The target is an RNA polymerase sigma factor from a Bacteroidales bacterium.

Target sequence: MKFEDDSFYIDQVKSGDVNAYTFLVEKHKDMVFTVAMKIAGNKEDAEEIAQDAFVKAYQSLDNFLHKAKFTTWIYRIVYNTAISKLRKKKLDKVTLQPEITETYTLDEIVENLDYYNVDEQKQMVDFAMGLLEPQEKLIISFYYLNDMPVDEIAEITGLSNSNVKVKLFRIRNKMQSALKNQLQESLKKMQP

Starting minibinder: MSKAARKIAAQFAPILDLLFESGDPERAERVMRRVEEYAGDEDAEDDLFIFYLLTLYEVLSRRR

Folding the sequences together gives this model.
């Protein structure tokens, strides 16, 4: 399905053509669901968050002034919707963050990767991702998978540019430390 | 390009195979382009590694 620019549909919705909103939903639904899924961790909650976010976006569309990309604006709505839902399900214990391990050489981690197939590596990455808070998962995904600059991530999350940079640094170190620990445990089990 | 970056870039091969087999060549091409950008930057080895881990996670999570 070919889509026009977001502005085309937005202006039609604002002028009273509510059917144009369906095209905005179809164009962006996979993106919105992906964000929701990273916070919710299950498909049913992610679908509810995505629906709520599109409803909120429709209700607030007059507040979109074309000063930023529509994708940035809707990412902010999805992010806030998902965080709000997470707070309502608050059964999470306060998890004290482990101390950031000082330095792990990338060479140490990489030299052992070939020892494992992609499914085994995926299990190690699953563990590392499980150590991240939902906000951390979104920040690292925005930066690496969505190719977002720090300024856009800051706008979406409400964090300062400096805070986003610090979080990216800490998240990278946390993931590398988790991988090194997994590799060390795996090597111990292979000892004759 | 460093030894570590070269090795990480090589690890993308099975992921790219999965993307082509699943009929997502546009994503495979975007991944290849990002790998080249990170691998060409000596200061981006950590970025290349994290990009590998996240790409692996996303691709294999969608198979299920």
């Amino acid at each position: 399905m070919k889509f026009e620019d977001d502005s085309f549909y937005i202006d039609q919705v604002k002028s009273g053509d509510v059917n144009a909103y369906t095209f905005l939903v179809e164009k962006h639904k996979d993106m919105v669901f992906t964000v929701a899924m990273k916070i919710a961790g299950n498909k049913e909650d992610a679908e509810e968050i995505a629906q709520d976010a599109f409803v909120k976006a429709y209700q607030s569309l007059d507040n979109f002034l074309h000063k930023a990309k529509f994708t940035t604006w809707i990412y902010r709505i999805v992010y806030n919707t998902a965080i709000s839902k997470l707070r309502k399900k608050k059964l999470d214990k306060v998890t004290l963050q482990p101390e950031i391990t000082e330095t792990y050489t990338l060479d140490e981690i990489v030299e052992n990767l070939d020892y494992y197939n992609v499914d085994e590596q995926k299990q190690m990455v699953d563990f590392a991702m499980g150590l991240l808070e939902p906000q951390e998962k979104l920040i690292i995904s925005f930066y690496y998978l969505n190719d977002m600059p720090v300024d856009e991530i800051a706008e979406i999350t409400g964090l300062s540019n400096s805070n986003v940079k610090v979080k990216l640094f800490r998240i990278r170190n946390k993931m590398q430390s988790a991988l090194k620990n997994q590799l060390q445990e795996s090597l111990k089990k292979m000892q004759p | 390009m460093s030894k570590a970056a070269r090795k990480i870039a090589a690890q993308f091969a099975p992921i790219l195979d999965l993307l082509f087999e699943s009929g997502d060549p546009e994503r495979a091409e975007r991944v290849m382009r990002r790998v080249e950008e990170y691998a060409g930057d000596e200061d981006a080895e950590d970025d290349l590694f994290i990009f590998y881990l996240l790409t692996l996670y996303e691709v294999l999570s969608r198979r299920r």

Every structure and outcome here is a computed view of the interface, with no laboratory measurement behind it.

## Variant 1

Predicted binding after Arg34Lys + Tyr52Trp + Arg63Tyr was on par with the starting design, which remained the working design. Lys34 preserved the salt bridge to target Asp147. Trp52 gave up a hydrogen bond to target Gln121 but still packed there and reached Leu113. Tyr63 lost the bridge to target Asp119, which the binder's Arg64 took over, perhaps compensating.

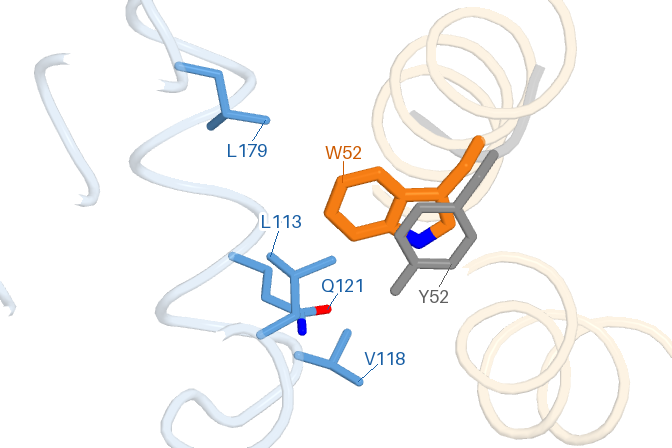
Tyr52Trp, old side chain gray and new orange, with target Leu113, Val118, Gln121 and Leu179 in blue. Throughout, dashed lines are the polar contacts of just the one model drawn; only those that persist from model to model count as bonds in the text.

## Variant 2

The computed affinity of Arg34Tyr + Ile50Gln + Leu60Ile came out far behind the working design. No reliable pose emerged, so any explanation rests on the old contacts. Tyrosine could not replace Arg34's salt bridge to target Asp147, and glutamine made a polar residue of Ile50, which had nestled among target Ile140, Tyr144, Arg172 and Met175. Leu60 had lain against target Val118 and Lys122.

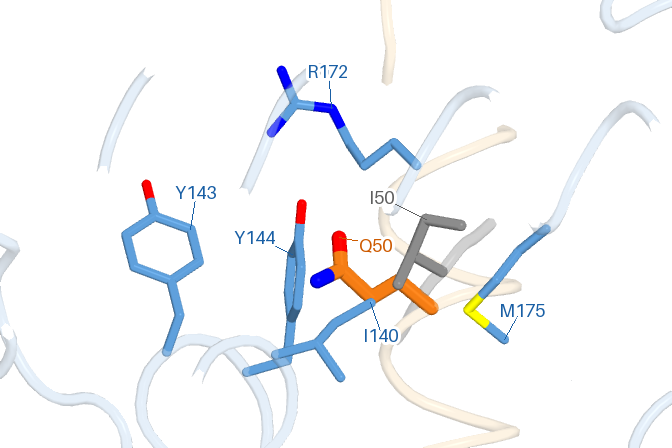
Ile50Gln, overlaid on the earlier design's pose, with target Ile140, Tyr144, Arg172 and Met175.

## Variant 3

The Glu45Arg + Leu53Phe variant was predicted to bind about as well as the working design and was not kept. Arg45 formed a salt bridge with target Asp107. Phe53 retained target Val125 and Leu179 and exchanged Met175 for Gln121, while the binder's Ile50 slipped off Ile140 and Arg172. Gains and losses may have cancelled.

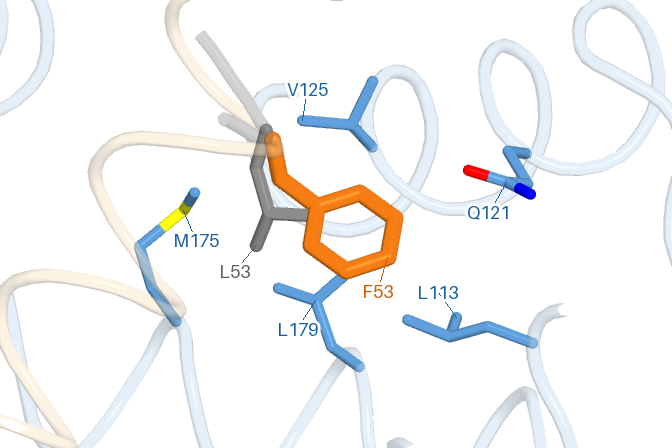
Leu53Phe with target Gln121, Val125, Met175 and Leu179.

## Variant 4

Modelled binding after Ala4Thr + Ile50Met + Tyr57Arg was better, and this became the working design. In helix 1, Thr4 added a hydrogen bond to target Asp107 and packing against Leu106. In helix 3, Met50 kept all of isoleucine's partners. Arg57 still lay along target Val125 and Met129, but now paired its charge with Asp126. The new polar interactions plausibly helped, though no mutation was tested alone.

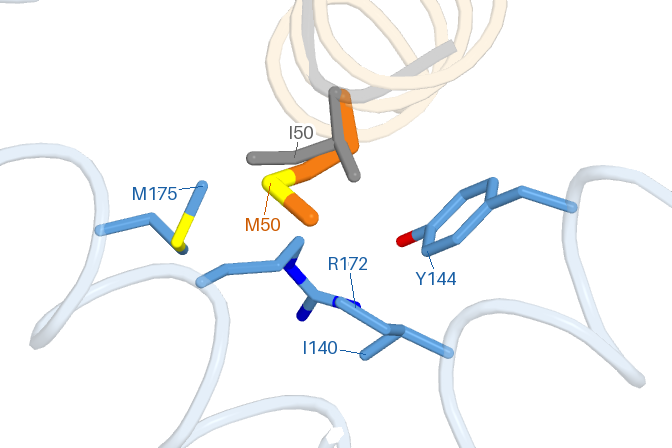
Ile50Met with target Ile140, Tyr144, Arg172 and Met175.

## Variant 5

The predicted affinity of Leu56Gln + Ser61Lys + Arg62Lys fell behind the working design. Leu56 had packed against target Val118 and Gln121, whereas glutamine offered only a hydrogen bond to Gln121. The binder's Pro14 also left Val118. Positions 61 and 62 hardly engaged the target before or after, so uncovering that valine seemed the likeliest cost.

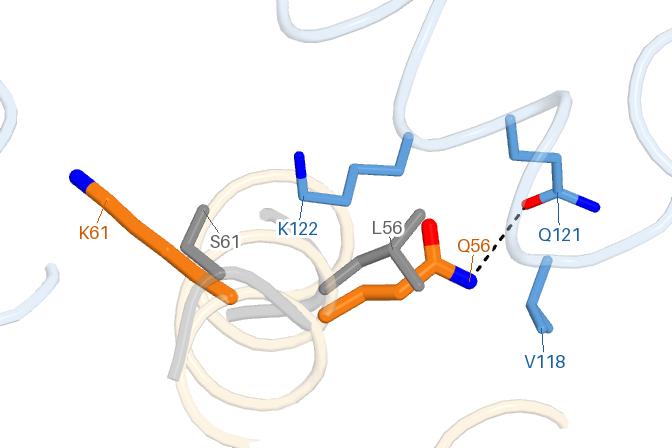
Leu56Gln + Ser61Lys with target Val118, Gln121 and Lys122.

## Variant 6

The Leu53Thr + Leu56Arg + Arg63Glu variant was expected to bind far less avidly than the working design. The shorter Thr53 only grazed target Val125 and Leu179. Arg56, like glutamine before it, traded packing for a hydrogen bond to target Gln121, and Glu63 lost the Asp119 bridge. Stripping two leucines from one helical face probably weakened the hydrophobic core of the interface.

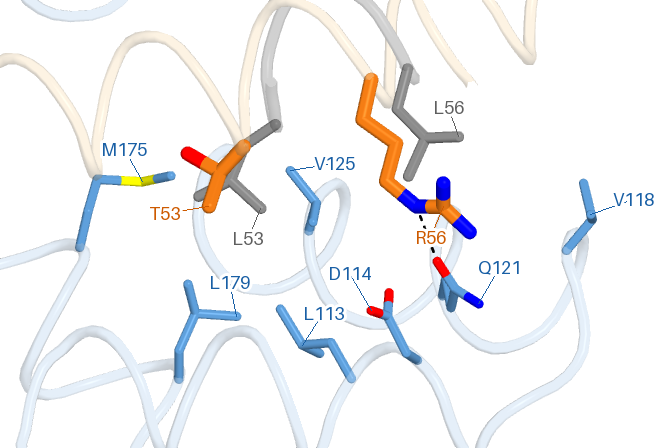
Leu56Arg + Leu53Thr with target Val118, Gln121, Val125 and Leu179.

## Variant 7

Binding after Gln11Met + Arg63Pro was predicted to improve, and both mutations entered the working design. Met11 packed against target Asp114 where glutamine had hydrogen-bonded, and the binder's Lys7 shifted its salt bridge from Asp107 to Asp114. Pro63, in the terminal loop, made no lasting contact, so the Asp119 bridge appeared dispensable. These contacts did not clearly explain the gain.

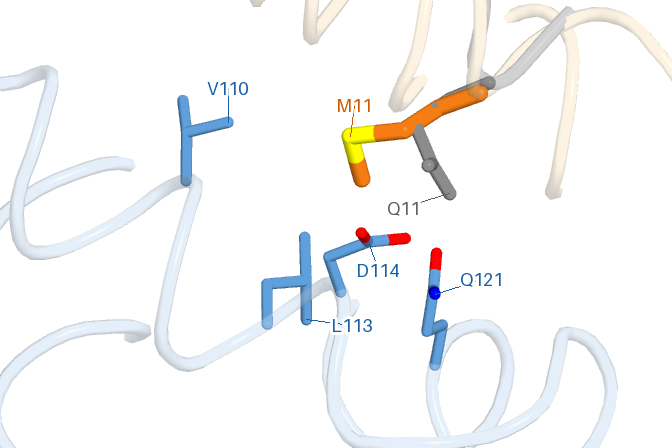
Gln11Met with target Val110, Leu113, Asp114 and Gln121.

## Variant 8

In computed affinity, Phe49Ser + Met50Trp trailed the working design. Phe49 had spanned target Leu106, Ile109, Val110, Leu113, Gln176 and Leu179. Serine kept only Leu106 and Val110 and hydrogen-bonded to Asp107. Trp50 held methionine's partners and added target Leu106 and Gln176, but apparently could not make up for the missing ring next door.

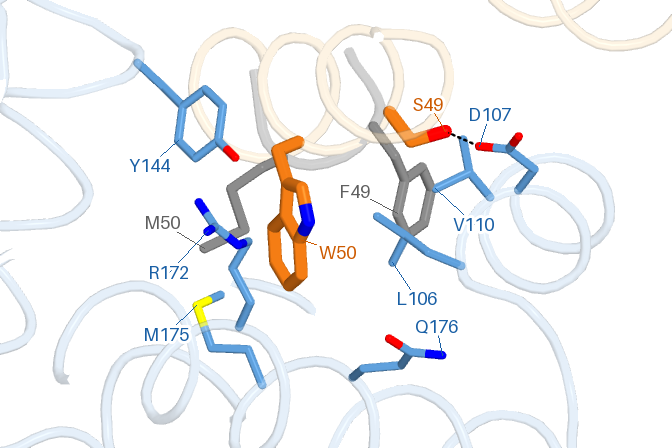
Met50Trp + Phe49Ser with target Leu106, Asp107, Val110, Tyr144 and Gln176.

## Variant 9

The Glu45Leu + Leu54Pro variant was predicted to bind much more weakly than the working design. The model could not place it with confidence. Glu45 had been peripheral, but Leu54 had sat against target Met129, Ile140, Tyr144 and Leu145. Proline lacks a backbone amide hydrogen, and in the middle of helix 3 it probably disrupted the main binding element.

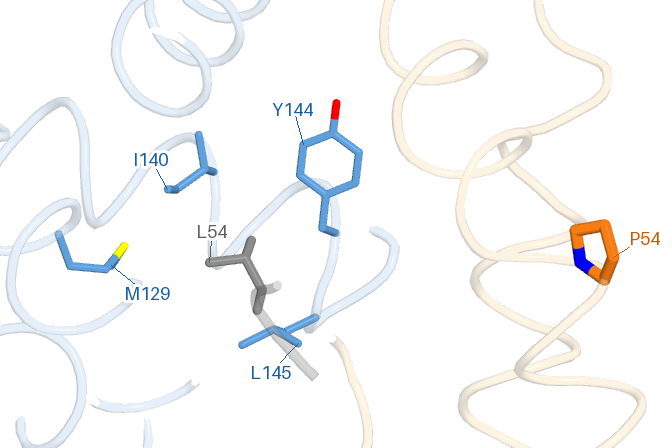
Leu54Pro, overlaid on the earlier design's pose, with target Met129, Ile140, Tyr144 and Leu145.

## Variant 10

Modelled binding after Arg27Lys + Phe49Ile + Leu54His was far worse than that of the working design. Ile49 reached only target Leu106, suggesting that hydrophobicity alone could not replace the ring. His54 kept leucine's partners and added target Met175, but placed a polar group on a greasy patch, a possible further cost. Position 27, in helix 2, had scarcely met the target.

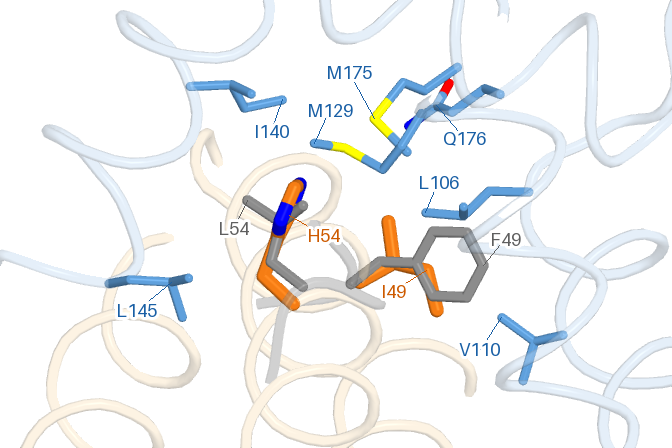
Leu54His + Phe49Ile with target Leu106, Val110, Met129, Ile140, Leu145 and Met175.

## Variant 11

The predicted affinity of Lys7Arg + Glu45Arg came out even with the working design, which stayed unchanged. Arg7 kept the packing on target Val110 and the salt bridge to Asp114, but lost the bridge to Glu111. Arg45 again paired with target Asp107, and again the variant gained nothing overall, perhaps because exposed charge pairs compete with water.

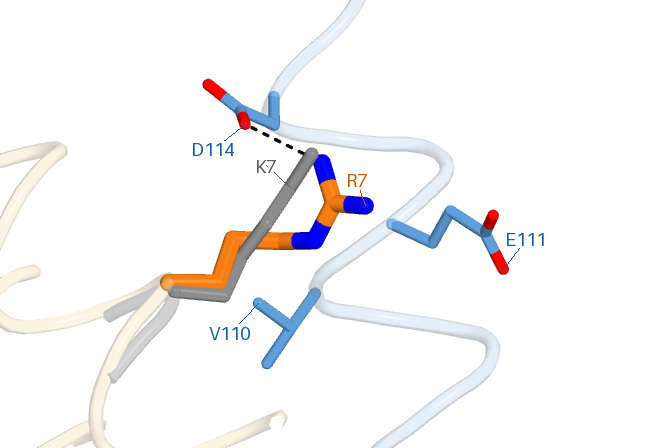
Lys7Arg with target Val110, Glu111 and Asp114.

## Variant 12

The Phe51Val + Leu54Val + Arg57Tyr variant was expected to bind far less tightly than the working design. Val51 still touched target Tyr144, but Val54 no longer reached Met129 or Tyr144, and Tyr57 gave up Val125 and the Asp126 salt bridge. The starting design had accommodated that tyrosine, so the valines, small and poor helix formers, probably shared the blame.

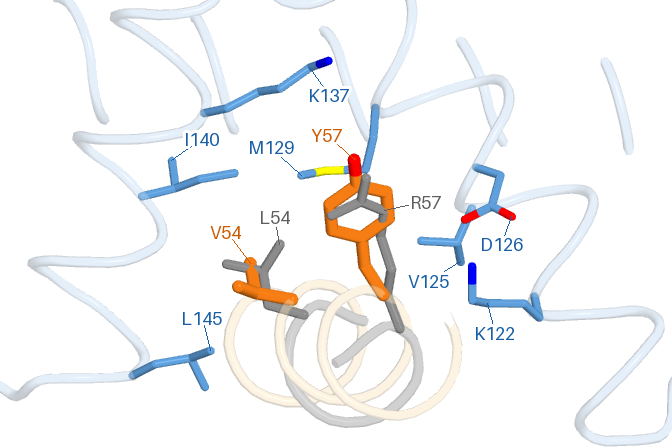
Arg57Tyr + Leu54Val with target Val125, Asp126, Met129, Ile140 and Leu145.

## Variant 13

Computed binding after Phe49Leu + Tyr52Ile was much poorer than that of the working design. Leu49 retained only target Val110, Ile52 lost hold of Gln121, and the binder's Lys7 came away from Val110 and Asp114. As with isoleucine, an aliphatic residue at 49 seemed unable to cover the surface that phenylalanine did.

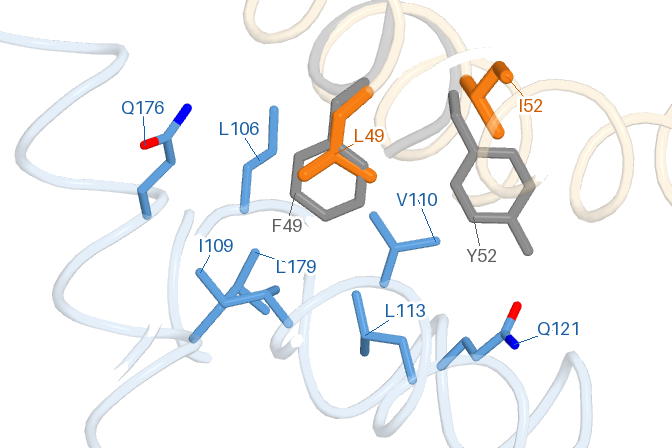
Phe49Leu + Tyr52Ile with target Leu106, Ile109, Val110, Leu113 and Gln121.

## Variant 14

The modelled affinity of Met50Gln + Leu60Glu came out behind the working design. Gln50 stayed against target Tyr144, Arg172 and Met175 but lost Ile140. Glu60 left target Val118 and merely brushed Lys122, forming no salt bridge. Both mutations gave up nonpolar packing, the probable cost. A pose survived here, suggesting that Gln50 alone had not caused the collapse of variant 2.

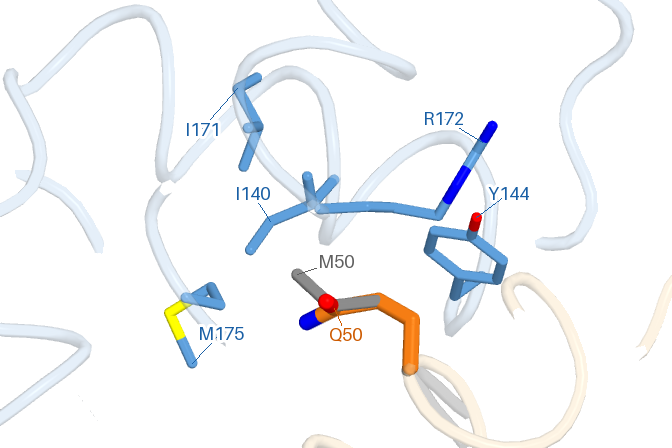
Met50Gln with target Ile140, Tyr144, Arg172 and Met175.

## Variant 15

The Phe51Asp + Tyr52Ser variant was predicted to bind far less avidly than the working design. Asp51 made only glancing contact with target Tyr144, Ser52 no longer held Gln121, and the binder's Lys7 again left Val110 and Asp114. Replacing adjacent aromatics with small polar residues probably cost packing and may have loosened the helical bundle.

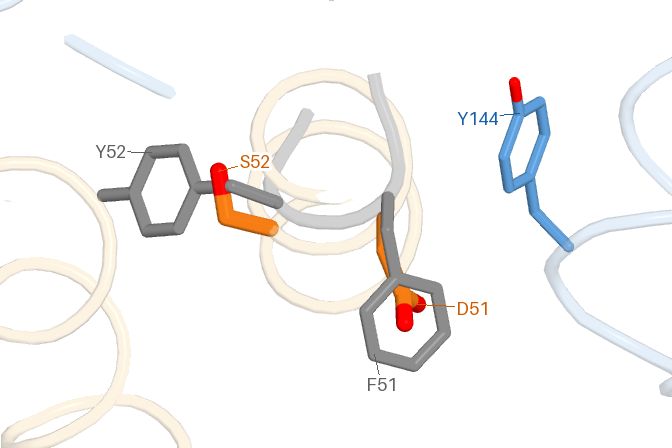
Tyr52Ser + Phe51Asp near target Tyr144, with the old binder overlaid on the new pose.

## What the target wants

The best design overall was variant 7, carrying Ala4Thr + Gln11Met + Ile50Met + Tyr57Arg + Arg63Pro. It was predicted to bind far better than the starting design, with a confidently modelled interface.

Final sequence: MSKTARKIAAMFAPILDLLFESGDPERAERVMRRVEEYAGDEDAEDDLFMFYLLTLREVLSRPR

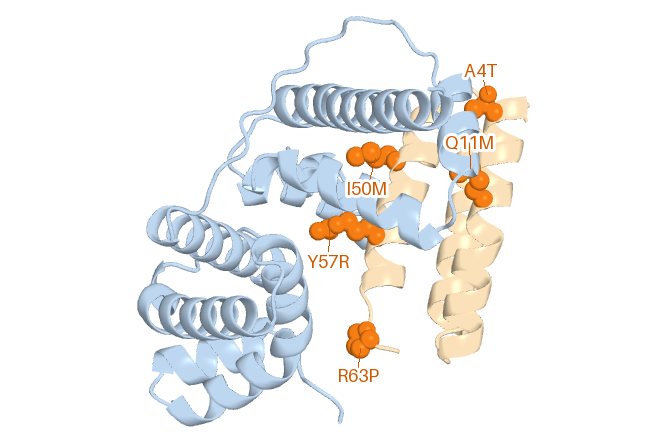
The whole final complex, target pale blue and binder pale orange, with side chains that differ from the start as orange spheres.

The predictions favored an unbroken helix 3 with a broad hydrophobic face. They preferred phenylalanine at binder position 49, against the target's Leu106 to Leu113 stretch, and methionine or isoleucine at 50 and leucine at 54, against Ile140 and Tyr144. Position 53 accepted leucine or phenylalanine, and leucines at 56 and 60 covered target Val118. Aromatics suited 51 and 52, beside target Tyr144 and Gln121 respectively.

Around that core, the favored design met the target's acidic residues with Thr4 at Asp107, Lys7 at Glu111 and Asp114, Arg34 at Asp147 and Arg57 at Asp126, while Met11 packed on Asp114. Positive charge at 45 or 63 appeared optional.

Because mutations came in groups, these preferences remain inferences. The predictions argued against proline within helix 3, smaller side chains at 49 or 54, and trading hydrophobic packing for polar groups, even ones that gained a hydrogen bond.